# Substitutions in a minibinder against a DUF3710 protein

The target is a DUF3710 domain-containing protein from Actinomycetes. Its binding site spans beta strands and neighbouring helices and loops, mixing hydrophobic patches with charged and polar side chains.

Target sequence: MKFRRKSADAEAASEISAGSEAADLVVPSGPFDIDDLPAEDDVPRVDLGSMLVAPGRDLELRLQVDEDEEEVQAVVLAGPEGALELRAFAAPRGGDLWSEIRPRLAADYAQRGGTATEREGRFGPELVCQVTVRTQDGRTGTQPSRVIGVNGSRWMLRATLMGRPAQDDAAAAPWEEAIEQIVIRRGAQAMPVGAALPLAMPPREQLVERPST

The starting binder has 63 residues, forming three helices and a short strand.

Starting sequence: MIKEIIKETFIAKILFYAMMFNGDIDVDPEEIVEIAKEMLDDPELYEIFEKYKNPFVYVKTEE

Predicted starting complex, target first:
Amino acid sequence: MKFRRKSADAEAASEISAGSEAADLVVPSGPFDIDDLPAEDDVPRVDLGSMLVAPGRDLELRLQVDEDEEEVQAVVLAGPEGALELRAFAAPRGGDLWSEIRPRLAADYAQRGGTATEREGRFGPELVCQVTVRTQDGRTGTQPSRVIGVNGSRWMLRATLMGRPAQDDAAAAPWEEAIEQIVIRRGAQAMPVGAALPLAMPPREQLVERPST
Amino acid sequence: MIKEIIKETFIAKILFYAMMFNGDIDVDPEEIVEIAKEMLDDPELYEIFEKYKNPFVYVKTEE
């Protein structure tokens, strides 16, 4: 006799159901694949085609576009002391493209007179980077950045945080919260690994003039 | 291509400095000049810079 559970198993299942209800209150955080976005998510996002973005209260959404303003090249979240550049790329299903990219990025920084040190961050391994800059009068400074990679289903998000927030985790919080709200719409189109996912202009009604200086 | 991902990360730094140079973020302009010099010595990076030098498009977001 392989145990079948009888009505006694029903009482145990009742306790399991209570645990399941508590687990249903856990709010997942992104970046999300659009196919995995929680059904109760009501966050308003700007739809940029392959990427949906909610920058929050303190960040300004900017798009780098080509000369004809027909192709979006990059998504930027700008704040008082820093900026976050967002790009998404095609990646193998079930792969870890970020682990392939990370050492090559570190080598590129080193070749260009900078440093890149791996650390475990909020989204997994990231690069903490600096580029040394020399002025005409011989003074030197460093430009800090953090490169954050997140693997998803057939995509990889690259988020590059620049400025003071790259050296100050408390100052980084608004940008990291914005990363948690990103939704990636990979789509079904076959693409080479490392190809940039297409970005689209939002509706014209959402575009504004540059704020007054 | 994985190489393009690497080059685009470097260009993200140039974009950040271009925004700072336009007065959005306070940064030393001489640092921007030194980065631009590095870009101009590499034809592939120069070609990418030509794409990213255009003005930003600003998007209104709710709340």

All structures and binding outcomes here are computed predictions, not experimental measurements. Each mutant is built on the best design so far and compared with it. Residues belong to the binder unless labelled as the target's.

## I5->M/I6->L/I25->M/Y58->K

Q: In the first helix, I5 touches target F89, I101 and G194, and I6 touches target R104, L105 and D108. Loop residue I25 has no lasting partner, while strand residue Y58 lies against target E60, R62, V208, R210 and P211. Does I5->M/I6->L/I25->M/Y58->K weaken predicted binding?

A: No, predicted binding looks unaffected, and the starting design stays. M5 keeps the old contacts, and L6 loses target D108. K58 gives up target R210 and P211 but forms a salt bridge with target E60, which may compensate.

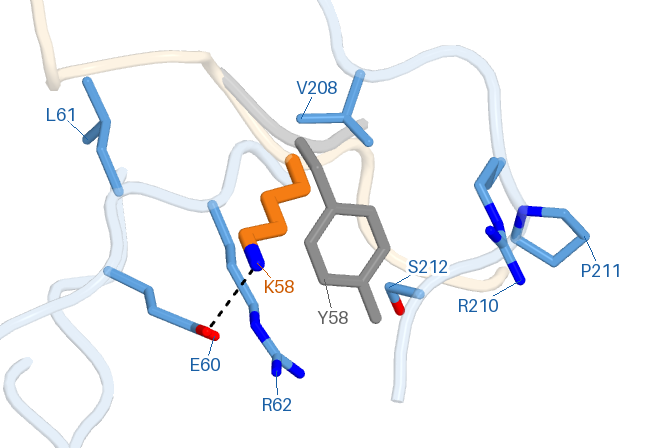
Y58->K near target E60, R62 and V208, with the old side chain gray, the new one orange and target residues blue. In every panel, a dashed line is a polar contact in that particular model; the text counts only contacts that most of the models share.

## M1->A/I5->L

Q: Terminal M1 only grazes target V193, G194 and A195, while I5 sits against target F89, I101 and G194. Would M1->A/I5->L be predicted to bind less well than the best design so far?

A: No, comparable binding is predicted, and the mutant is set aside. A1 settles against target G194 and A195. L5 retains target F89 and I101, suggesting that this patch accepts several hydrophobic shapes.

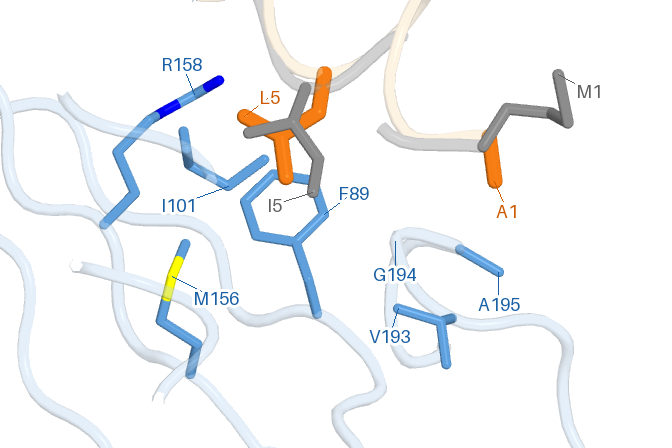
M1->A/I5->L beside target F89, I101, G194 and A195.

## E34->Y/Y52->T/V57->I

Q: E34, in the second helix, brushes target Q136. Y52, in the third, touches target Q64 and Q73 and hydrogen-bonds to target R87. Strand residue V57 contacts target V65, M201 and L207. Should I expect E34->Y/Y52->T/V57->I to leave binding intact, or change it?

A: Expect it to stay intact; nothing is carried forward. Y34 rests on target Q136, I57 preserves valine's contacts, and T52 keeps only a backbone hydrogen bond to target Q64. The ring at position 52 seems dispensable in this combination.

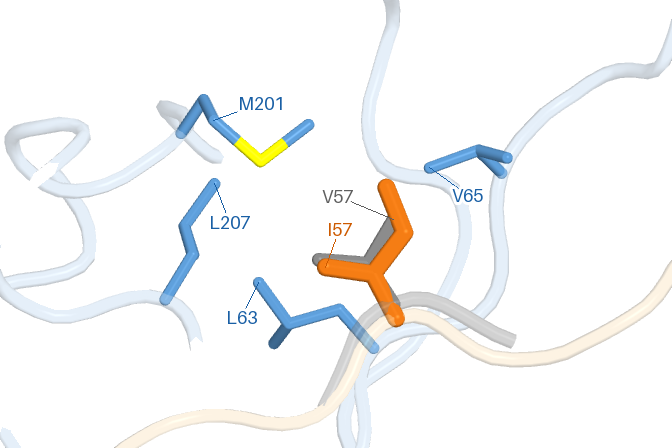
V57->I among target L63, V65, M201 and L207.

## I5->M/Y17->A/E63->Q

Q: I5 occupies the patch around target F89, first-helix Y17 leans on target Q143, and terminal E63 forms a salt bridge with target R57. What is your verdict on I5->M/Y17->A/E63->Q: a help, a hindrance, or neither?

A: Neither, as modelled, so the starting design remains. M5 covers the same patch, while A17 and Q63 hardly reach the target. Neither the ring nor the terminal salt bridge appears essential.

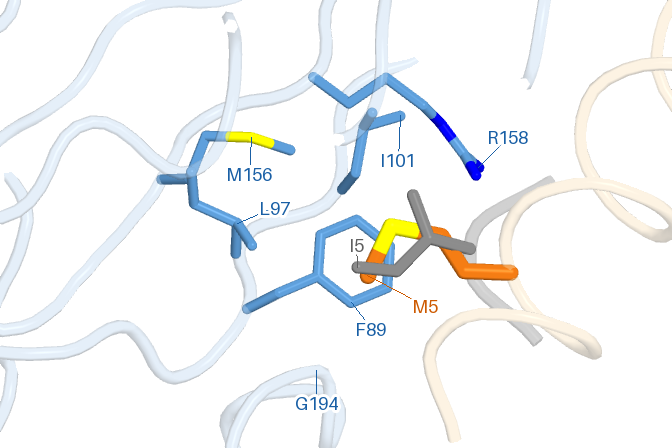
I5->M with target F89, L97, I101 and M156.

## E8->Q/E30->S/V57->S

Q: First-helix E8 forms a salt bridge with target R87, and second-helix E30 has no regular partner. V57 pairs its backbone with target L63 amid hydrophobic side chains. Does E8->Q/E30->S/V57->S weaken predicted binding?

A: No, computed binding is similar, and the mutant is not kept. The binder shifts, with Q8 hydrogen-bonding to target R87 and R158 and touching target F89. S57 largely disengages, a loss that new contacts elsewhere may offset.

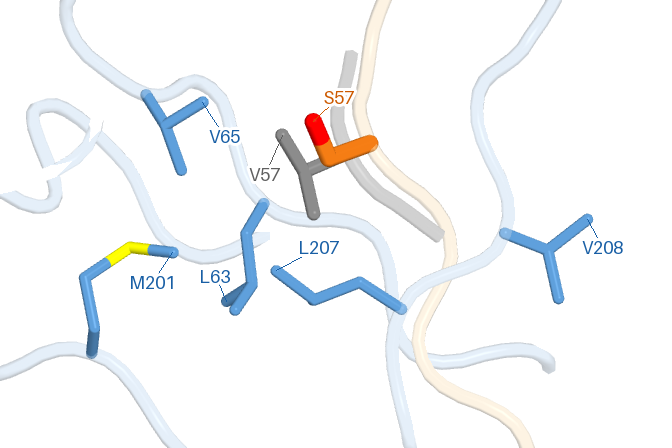
V57->S near target L63, V65 and L207.

## I6->A/E8->L/V59->L

Q: I6 lies against target R104, L105 and D108, and E8 pairs with target R87. Strand residue V59 nestles among target V46, L61, L63, P202 and Q206. Would I6->A/E8->L/V59->L be expected to bind less well than the best design so far?

A: Yes, weaker binding is predicted, and the mutant is dropped. It cannot be placed reliably on the target, so contacts offer no explanation. Reduced packing, a lost salt bridge and crowding at position 59 are all possibilities.

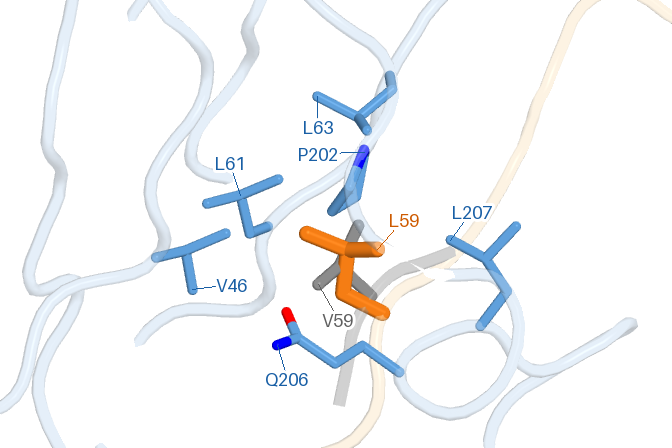
V59->L with target V46, L61 and L63.

## I5->M/I6->L/N54->K/V59->L

Q: I5 and I6 touch target I101 and L105 respectively, and V59 sits by target L61. Loop residue N54 hydrogen-bonds to target Q64 and V65 and touches target E67. Should I expect I5->M/I6->L/N54->K/V59->L to leave binding intact, or change it?

A: Expect a change for the worse; the starting design stays. Again no trustworthy bound arrangement emerges. This mutant and the previous one share V59->L, suggesting that leucine fits this pocket poorly, although neither tests it alone.

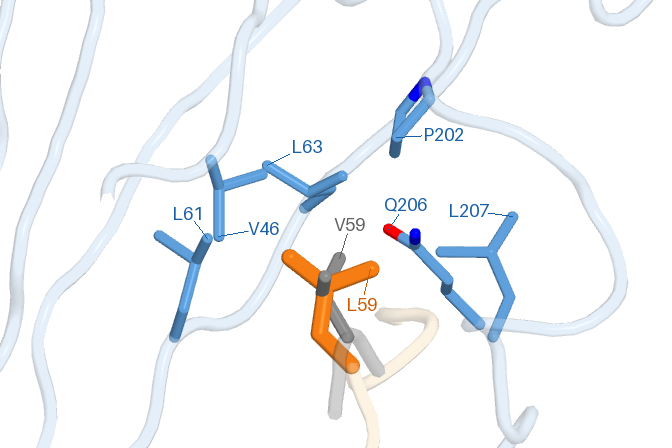
V59->L beside target L61, P202 and Q206.

## Y17->A/E30->K/Y58->K

Q: Y17 touches target Q143, E30 has no stable contact, and Y58 spans a surface including target E60, R62 and V208. Is Y17->A/E30->K/Y58->K a help, a hindrance, or neither?

A: Neither, by prediction, and it is not retained. A17 and K30 make no lasting contacts. K58 touches target E60 but also approaches positively charged target R62, so repulsion may offset gains such as a salt bridge from binder D26 to that arginine.

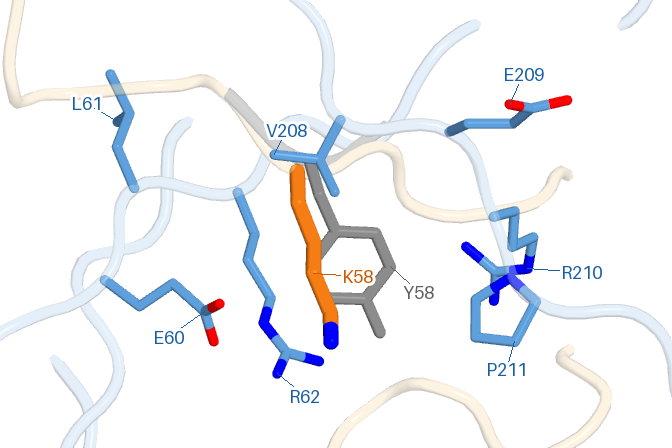
Y58->K near target E60, R62 and R210.

## I5->M/E30->K/Y58->K

Q: I5 still meets target F89, I101 and G194, E30 remains unengaged, and Y58 rests by target E60 and R62. Does I5->M/E30->K/Y58->K weaken predicted binding?

A: No, it strengthens predicted binding, and this becomes the best design so far. The binder repositions, M5 additionally reaches target L97 and M156, and K58 forms a salt bridge with target E60. K30 has no steady partner. Flexible methionine may fill the hydrophobic patch better in this arrangement. Each substitution has already appeared without a gain, so the benefit seems to depend on the combination.

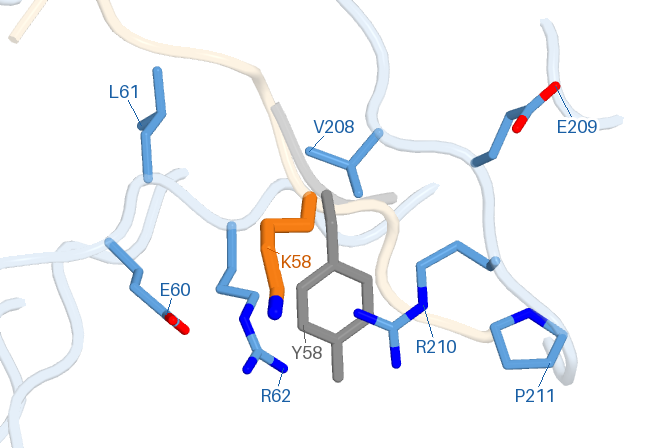
Y58->K with target E60, R62 and V208.

## A12->P/K13->Q/N54->K

Q: In the repositioned first helix, A12 has no regular contact, while K13 pairs with target E85 but lies near target R87 and R158. N54 hydrogen-bonds to target Q64 and Q73. Would A12->P/K13->Q/N54->K be predicted to bind less well than the best design so far?

A: No, better binding is predicted, and all three are carried forward. The binder shifts again. P12 touches target E85, and K54 forms a salt bridge with target E67. Q13 hydrogen-bonds to target Y109, S145 and the backbone of target Q143. A neutral amide plausibly relieves repulsion while satisfying polar groups, though its share cannot be separated. Proline, usually awkward in helices, is accommodated here.

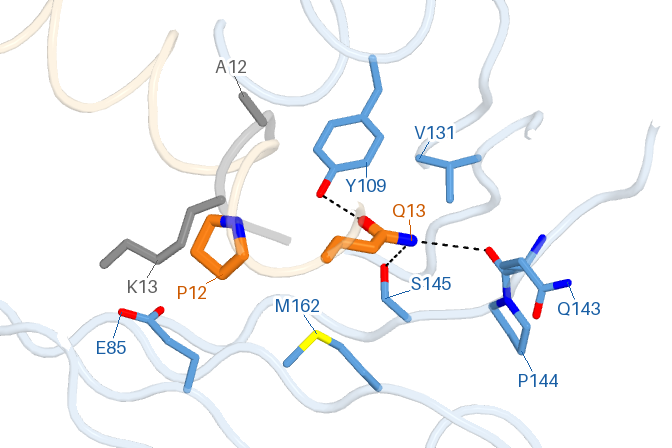
A12->P/K13->Q near target E85, Y109, Q143 and S145, with the old binder overlaid on the new pose.

## I6->L/I25->M/V57->I

Q: I6 now contacts target I101, R104, L105 and D108. I25 touches target R62, and V57 meets target L63 and V65. Should I expect I6->L/I25->M/V57->I to leave binding intact, or change it?

A: Expect a large change for the worse; the mutant is discarded. L6 loses target I101 and D108, M25 adds target V76, and I57 trades packing against target L63 for target L207. Binder Y17 also loses its hydrogen bonds to the target backbone. The first helix may sit less snugly, but each substitution was tolerated earlier, and the contacts do not fully explain so large a drop.

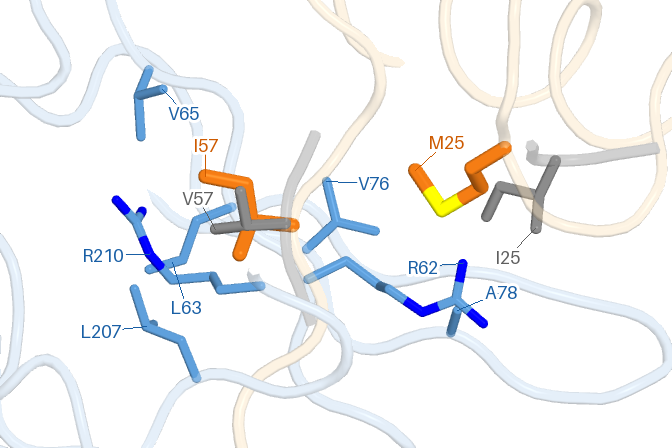
I25->M/V57->I among target R62, L63, V65, V76 and L207.

## F10->I/F56->W

Q: First-helix F10 touches target Y109, R112 and V131, while strand residue F56 lies across target R62, L63 and Q64. What is your verdict on F10->I/F56->W: a help, a hindrance, or neither?

A: A predicted help, and both are kept. I10 retains the same partners, while W56 extends to target A74 and V76. The larger ring probably covers more hydrophobic surface, although either substitution could contribute.

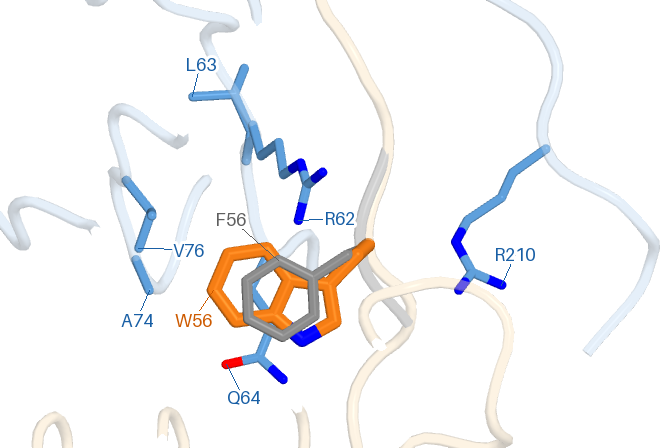
F56->W beside target R62, Q64, A74 and V76.

## Y17->A/F21->Y/V27->A/E38->Q

Q: Y17 touches target Q143 and hydrogen-bonds to the backbone of target P144 and G163. First-helix F21, loop V27 and second-helix E38 only skim target Q143, R210 and R134 respectively. Does Y17->A/F21->Y/V27->A/E38->Q weaken predicted binding?

A: No, modelled binding strengthens, and the whole set is carried forward. A17 still touches target Q143, Y21 meets target T135, and Q38 hydrogen-bonds to target Q136. A27 has no lasting contact, but its neighbours I25 and D26 gain a backbone hydrogen bond and a salt bridge, respectively, with target R62. These gains may outweigh losing Y17's hydrogen bonds and the salt bridge from D41 to target R134.

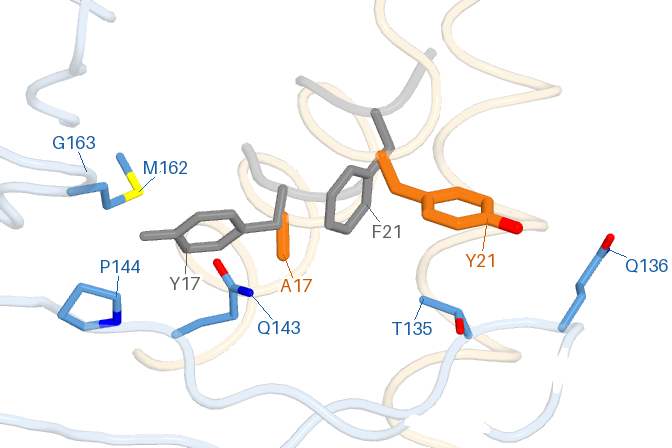
Y17->A/F21->Y near target T135, Q143, P144 and G163.

## I10->F/Q38->E

Q: I10 contacts target Y109, R112 and V131, and Q38 hydrogen-bonds to target Q136. Would I10->F/Q38->E, which restores both starting residues, be expected to bind less well than the best design so far?

A: Yes, weaker binding is predicted, so I10 and Q38 stay. F10 keeps those partners and adds target D108, whereas E38 loses target Q136. The missing hydrogen bond is a plausible cause, though the bulkier ring may also fit less well.

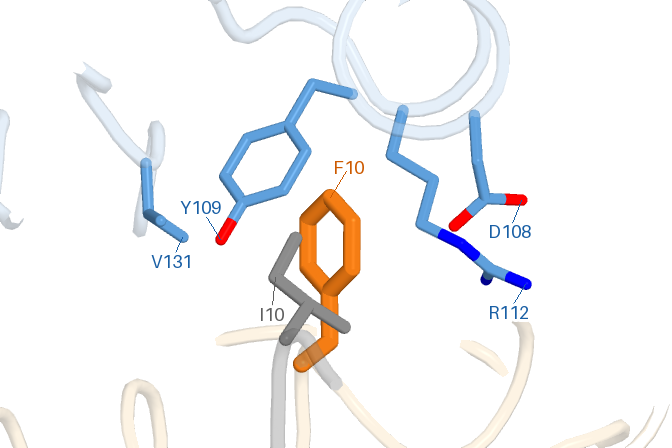
I10->F with target D108, Y109, R112 and V131.

## I2->K/M39->E/K53->E/K54->Y

Q: First-helix I2 touches target V193. Second-helix M39 rests on target V133 and pairs its backbone with target R134. In the loop, K53 grazes target Q64, which K54 contacts directly. Should I expect I2->K/M39->E/K53->E/K54->Y to leave binding intact, or change it?

A: Expect a change for the worse; none is kept. K2 gains a salt bridge with target E100, E39 stays beside target V133 and R134, E53 remains peripheral, and Y54 hydrogen-bonds to target D66. However, M5 loses target M156, and binder I25 and D26 lose their polar links to target R62. These losses, or the cost of placing a charge against valine, may outweigh the new bonds.

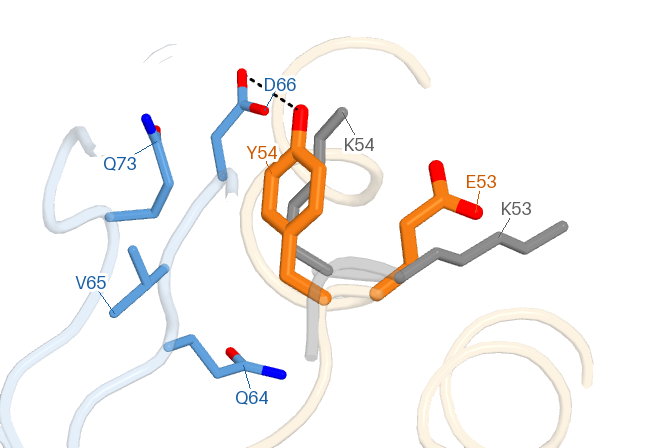
K53->E/K54->Y near target Q64, V65, D66 and Q73.

## What this target wants from a binder

The best design overall is the one produced by Y17->A/F21->Y/V27->A/E38->Q. It also carries I5->M/E30->K/Y58->K, A12->P/K13->Q/N54->K and F10->I/F56->W, and is predicted to bind far better than the start.

Final sequence: MIKEMIKETIIPQILFAAMMYNGDIDADPKEIVEIAKQMLDDPELYEIFEKYKKPWVKVKTEE

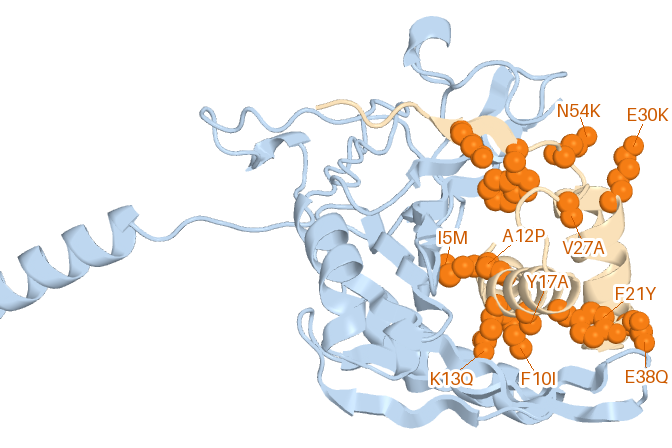
The final complex, with the target pale blue, the binder pale orange and side chains that differ from the start as orange spheres.

The predictions favor an interface carried by the binder's first helix and its strand. Along the helix, they favor hydrophobic M5, I6 and I10 against target F89, I101, L105 and Y109, with binder F16 on target M162. Between these sit neutral hydrogen-bonding residues: T9 for target R158, and binder Q13 for target Y109 and S145.

Along the strand, they favor backbone pairing with target L61, L63 and V208, a broad aromatic ring at position 56 and compact valine at 59, with lysine at 58 near target E60. At the edges, the best design places an amide at position 38 against target Q136 and an acid at 26 against target R62.

The predictions argue against combinations containing V59->L, against restoring F10 and E38 together, and against the charge-altering set at positions 2, 39, 53 and 54. All these preferences come from grouped substitutions and depend on context: conservative substitutions tolerated in the starting design, such as I6->L/I25->M/V57->I, can sharply weaken predicted binding when combined in a repositioned binder.